The target is a WGR domain-containing protein from Burkholderiaceae.

Target sequence: MSEKRPQPSERHPTTADDYDVFCGEQIDSAGRYFGLLRIRRKYDGRIIYPFEGCSRAGPCATGPEARREALALADALIRADIATPEP

Starting nanobody, numbered sequentially along the chain: EVQLVESGGRLVRTGGSLRLSCAASGDISSIIFIGWFRQAPGKEREVVAEIRVGDGRTWHADFVKGRFTISRDNAKNTVYLQMNSLKPEDTAVYYCAAAGVIEGLLEYSHWGQGTQVTVSS

This is the structural model for those sequences.
């Protein structure tokens, strides 16, 4: 049995499996596509994205481009949180 | 606009069960997540469980796994929190909340007024 999560008293993330990522797309009134992104850290429920002052994924000409940007943003944010976890 | 009304909170004994309901009305087509939160006296509000409306995928906080289950009745636009094996530390006001897109970001922006759950020893 493999466990990647710390004991409750040591609560910190170690891998991307410690996060639940929602990725979607939205089109605005001007026809521009944005990636919709929500990242929840599983063990404590913290929302890592969105946060105050955050950048959105986009604008893009197509939905698939917007989703790709959202996934790239999620990857970057998760790596940063693993390195220096938000409290 | 979206309105959320919680119901079902009451006094129960340790080990008991209770089901909370959250009735959603208004422009519910814009809602992506519905969640249950709780706030005990002197503590910060904390997320208990969440359901993604589009596909029913659920998430539960570790402190309630195995005891609480979030579910949804699509026909009634109602989300439930089934609470089993209740403990005194589950005593709190329970809130239903909905997340949709606000200015391009997914945020919990609509909240019910809460329903009190009290678990006696």
């Amino acid at each position: 049995m493999s466990e990647k999560r710390p004991q409750p008293s040591e609560r910190h993330p170690t891998t991307a499996d410690d996060y639940d990522v929602f990725c979607g797309e939205q089109i605005d009134s001007a026809g521009r596509y944005f990636g919709l992104l929500r990242i929840r850290r599983k063990y404590d429920g913290r929302i890592i994205y969105p946060f105050e002052g955050c950048s959105r994924a986009g604008p893009c000409a197509t939905g698939p481009e917007a989703r790709r940007e959202a996934l790239a943003l999620a990857d970057a944010l998760i790596r940063a949180d693993i390195a220096t976890p938000e409290p | 606009e979206v309105q959320l009304v919680e119901s079902g909170g009451r006094l129960v004994r340790t080990g008991g069960s209770l089901r909370l309901s959250c009735a959603a009305s208004g422009d519910i087509s814009s809602i992506i997540f519905i969640g249950w939160f709780r706030q005990a006296p002197g503590k910060e509000r904390e997320v208990v469980a969440e359901i993604r409306v589009g596909d029913g995928r659920t998430w539960h906080a570790d402190f309630v796994k195995g005891r609480f289950t979030i579910s949804r009745d699509n026909a009634k636009n109602t989300v439930y929190l089934q609470m089993n094996s209740l403990k005194p530390e589950d005593t709190a006001v329970y809130y239903c909340a909905a997340a949709g897109v606000i200015e391009g970001l997914l945020e919990y922006s609509h909240w019910g007024q809460g329903t009190q759950v009290t678990v006696s020893s």

All structures and binding outcomes here are computed predictions, not measurements.

The first variant makes two substitutions in the binder's CDR3 loop, L105A and L106V. Of the two, the starting design and this variant, the better predicted binder is the variant, which becomes the running best. L105 lies against target Y49, P50, C54 and R56, whereas alanine reaches only P50, and V106 keeps leucine's contacts with target F22 and R38. Elsewhere, binder R52 gains a hydrogen bond to the backbone of target V21, and binder W59 gains packing against target K42. Smaller side chains may let the binder settle differently, but neither substitution can be credited alone.

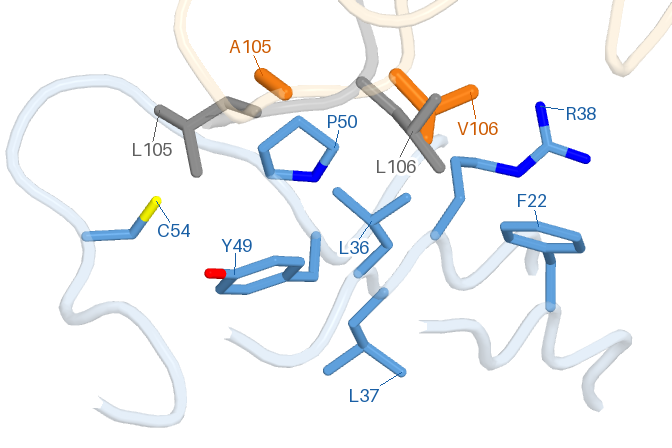
L105A and L106V, with old side chains in gray, new ones in orange, and target residues including F22, R38 and P50 in blue. Throughout, dashed lines are the polar contacts of just the one model drawn; the discussion ignores those that don't recur across predictions.

Given R57A and V106L, predicted binding drops sharply. In the running best, binder R57 grazes target D20 and V106 rests on target F22 and R38; the variant cannot be placed reliably on the target. The starting design accommodates leucine at 106, which casts suspicion on losing the long, positive side chain at 57, though the two effects are not separated.

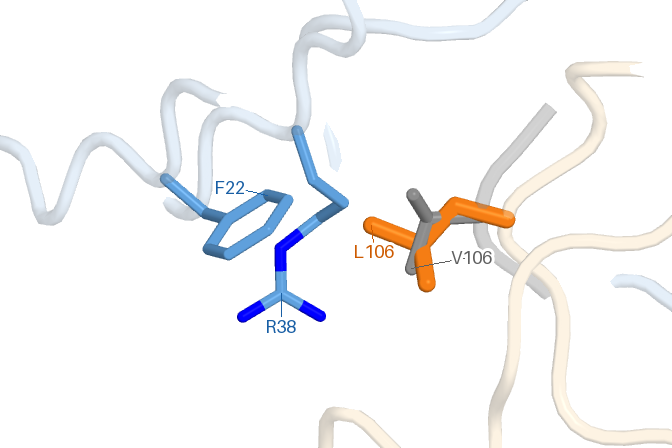
V106L beside target F22 and R38, overlaid on the running best's pose.

Under R52E and A105R, the interface is expected to become much weaker. Binder R52 bonds to the backbone of target V21 and leans on F22, while A105 touches target P50. No dependable pose shows what replaces these contacts. Either new charge could be unwelcome beside those nonpolar rings.

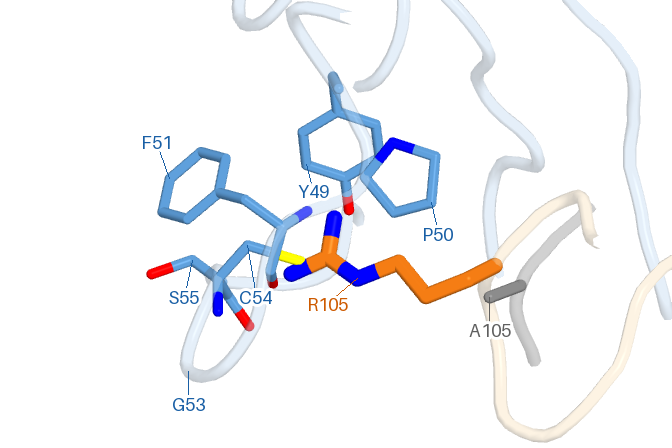
A105R near target Y49, P50 and C54, overlaid on the running best's pose.

Think of E50R as a large downgrade to predicted binding. E50, in the binder's CDR2, forms salt bridges with target R38 and R40, and with arginine there the binder has no convincing placement. The likely reason is that reversing the charge turns attraction to both target arginines into repulsion.

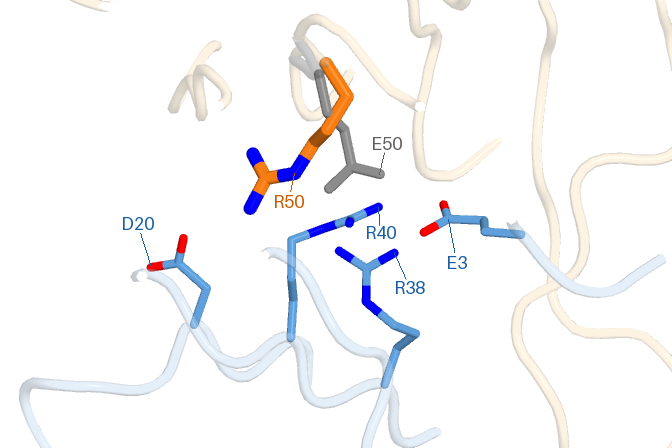
E50R among target D20, R38 and R40, overlaid on the running best's pose.

Between the running best and the R52M variant, the better predicted binder is the variant, so M52 is carried forward. This CDR2 residue still lies against target F22 but gives up its hydrogen bond to the backbone of target V21, which binder R57 now supplies. Methionine is flexible and nonpolar, and plausibly covers the aromatic ring without the cost of partly burying a charge.

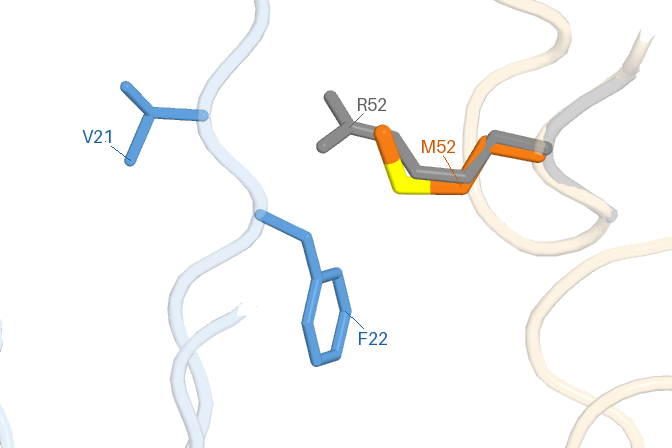
R52M beside target V21 and F22.

With G104E, modelled binding falls steeply. G104, in CDR3, only brushes target Q26, L36 and R56, and the glutamate variant finds no reliable pose. Light contact need not mean spare room: glycine may allow a close approach or a backbone turn that larger residues resist.

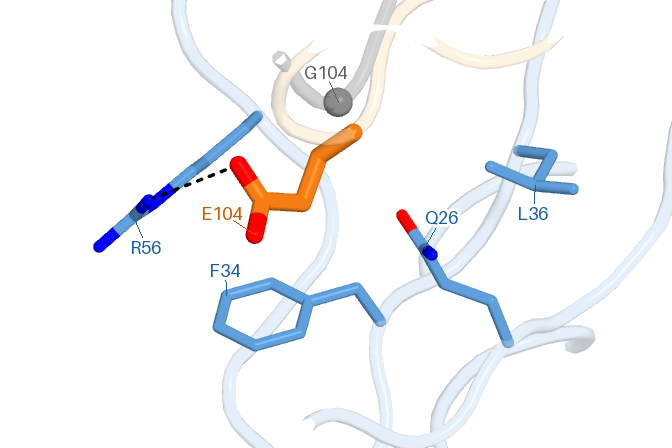
G104E with target Q26, F34, L36 and R56.

Under F33I together with G104E, the predicted interface becomes far weaker. F33, in CDR1, normally presses against target F22 and R38, but this variant's contacts cannot be read with confidence. Since G104E is already very damaging alone, we learn little about isoleucine at 33.

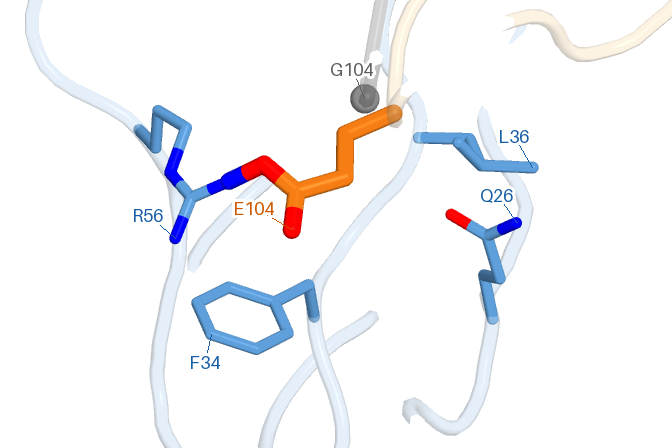
G104E in the double variant, near target Q26, L36 and R56.

Count F33Y as a downgrade to predicted binding. Tyrosine meets target F22 and R38 as phenylalanine does, and binder E50 even adds packing against target R40, so the contacts do not explain the loss. One possibility is that the added hydroxyl sheds water without finding a good partner.

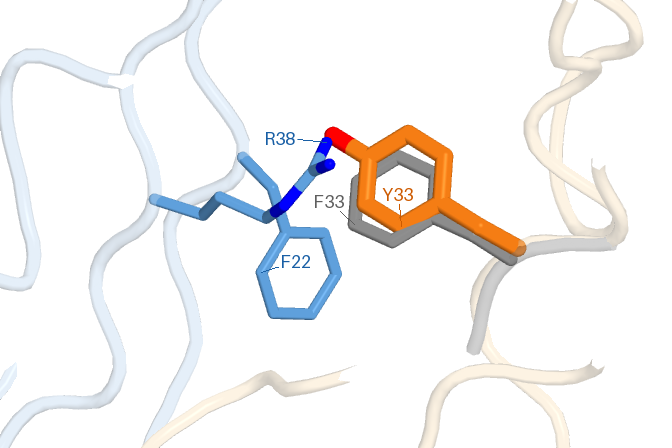
F33Y beside target F22 and R38.

Set a variant with R57V and W59Y against the running best, and the running best is the better predicted binder by far. Binder R57 bonds to the backbone of target V21, while W59 spreads over target R40, K42 and G45 and hydrogen-bonds to the K42 backbone. The variant has no trustworthy pose. Valine's side chain cannot hydrogen-bond and tyrosine offers a smaller ring surface, so either CDR2 change could be responsible.

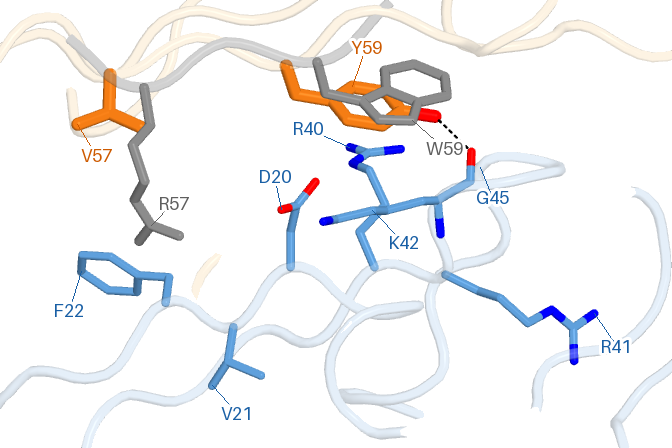
R57V and W59Y with target residues including D20, V21, R40, K42 and G45.

Given V101I and G104R, computed binding drops a long way. Binder V101 contacts target L36, which G104 also skims, and after the changes the binder's position is uncertain. Arginine might repel target R56, but glutamate at 104 also fares badly, so crowding or loop strain fits both cases better. The effect of V101I alone remains unknown.

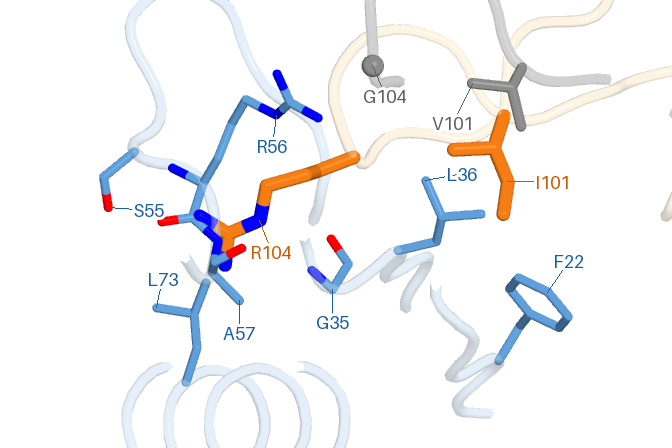
V101I and G104R near target F22, L36 and R56, overlaid on the running best's pose.

Under Y108G, the interface is predicted to weaken greatly. Y108, in CDR3, makes only glancing contact with target R38 and R40, yet without its ring no reliable pose emerges. Such slight contacts hardly account for the result; the tyrosine may instead help hold the loop in shape.

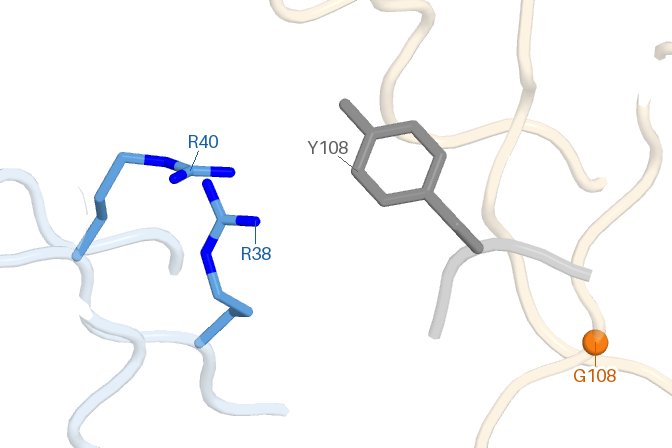
Y108G beside target R38 and R40, overlaid on the running best's pose.

Think of F33Y with E50Y as a severe downgrade in the predictions. Binder F33 lies on target F22 and R38, and E50 pairs with target R38 and R40, whereas the two tyrosines leave the binder without a clear placement. F33Y alone is less harmful, which suggests that losing the negative charge at 50, or adding bulk there, does further damage.

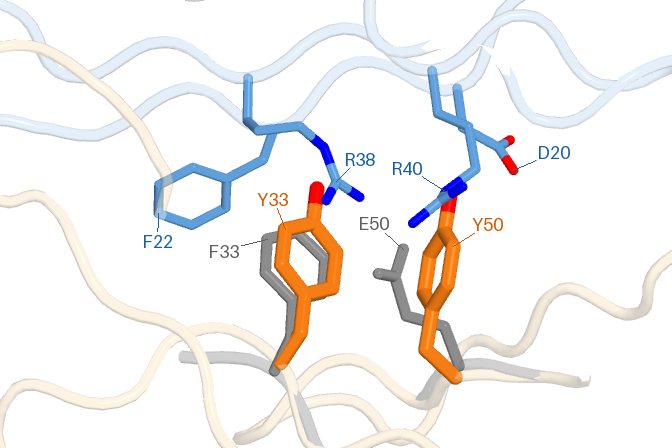
F33Y and E50Y near target F22, R38 and R40, overlaid on the running best's pose.

Of the running best and a variant with R57K and A105L, the better predicted binder is the variant, and both substitutions are kept. K57 trades arginine's hydrogen bond to the target V21 backbone for a salt bridge with target D20. L105 extends alanine's contact with target P50 to Y49 and C54. Both the charge pairing and the wider nonpolar contact look useful, but their shares are unknown, especially as the first variant improved while losing this same leucine.

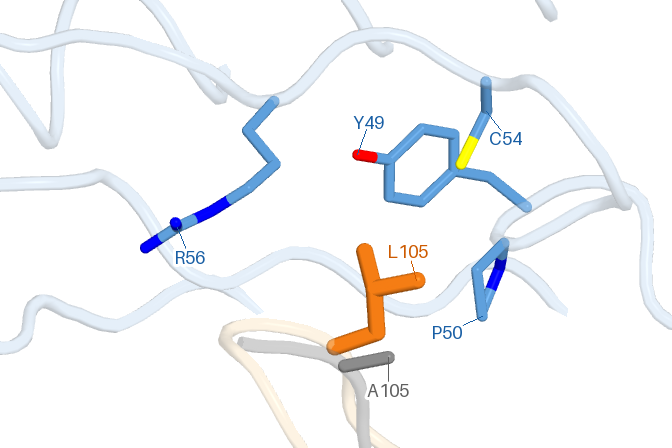
A105L with target Y49, P50, C54 and R56.

With V106D, predicted binding falls far below the new running best. Binder V106 sits against target F22 and R38, and the aspartate variant cannot be positioned with confidence. Although pairing with R38 might look attractive, a carboxylate is probably costly to bury beside the F22 ring.

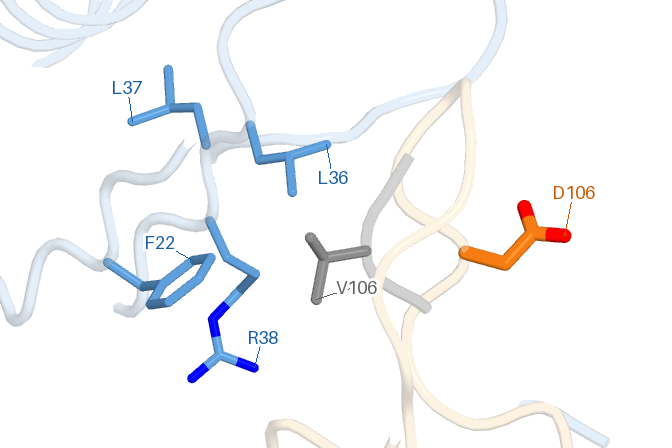
V106D near target F22, L36 and R38, overlaid on the running best's pose.

Under F33L and L105I, the modelled interface becomes much weaker. L33 loses target F22 and scarcely reaches R38, while I105 keeps target P50 but exchanges Y49 and C54 for R56. The binder shifts, bringing its V101 against target Q26. Losing the flat ring at 33 may unseat it, though isoleucine's different branching could also contribute.

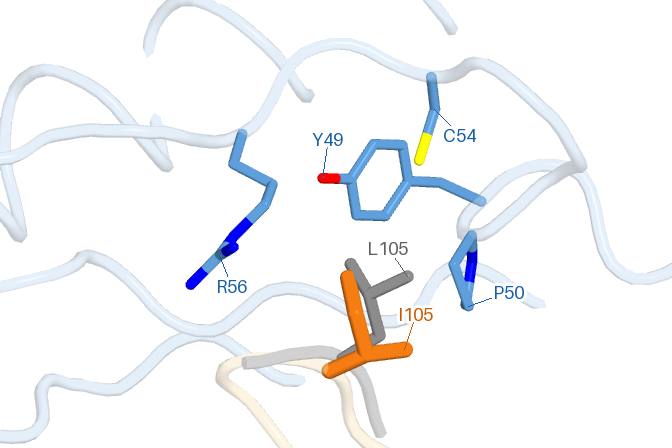
L105I with target Y49, P50, C54 and R56.

Read V106F as a large downgrade to predicted binding. Phenylalanine retains valine's contacts with target F22 and R38 and adds L36 and L37. Touching more residues does not guarantee a better fit, and the ring may simply be too large for this spot.

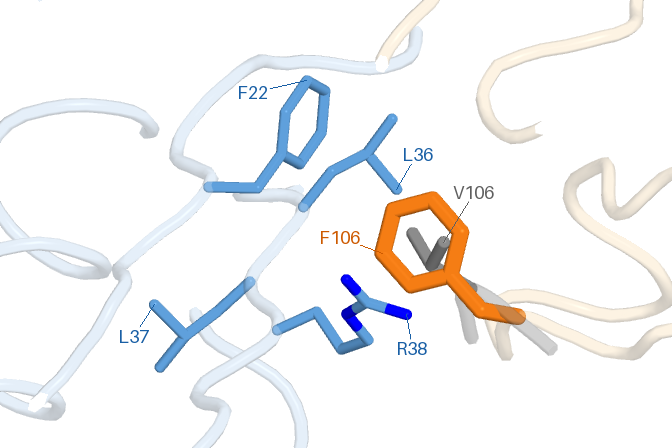
V106F among target F22, L36, L37 and R38.

The overall best design carries R52M, R57K and L106V, with position 105 back at its original leucine. It is predicted to bind far better than the starting design, with a confidently modelled interface.

Final sequence: EVQLVESGGRLVRTGGSLRLSCAASGDISSIIFIGWFRQAPGKEREVVAEIMVGDGKTWHADFVKGRFTISRDNAKNTVYLQMNSLKPEDTAVYYCAAAGVIEGLVEYSHWGQGTQVTVSS

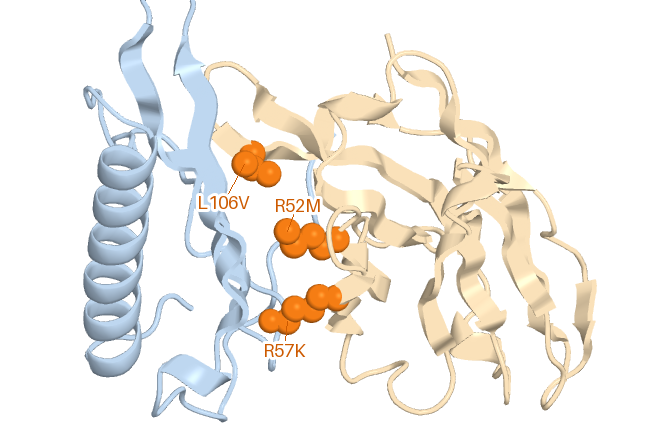
The final complex, with the target in pale blue, the binder in pale orange, and the R52M, R57K and L106V side chains as orange spheres.

The predictions favor a binder that surrounds target F22 with well-sized nonpolar side chains: I32, phenylalanine at 33, methionine at 52 and a compact valine at 106. Around these, they favor glutamate at 50 to pair with target R38 and R40. Lysine at 57, facing target D20, and leucine at 105, covering target Y49, P50 and C54, are supported as a pair.

The best design also keeps W59 across target R40, K42 and G45, and V101 on target L36, although neither is tested alone. Its framework adds untested contacts, from F37 to target E3, from E44, R45 and E46 to target K4, and from D62 to target R11.

The predictions argue against reversing the charge at binder position 50, adding a hydroxyl at 33, or putting an acid or a large ring at 106. They also favor keeping the binder's G104 and Y108, however lightly those residues touch the target.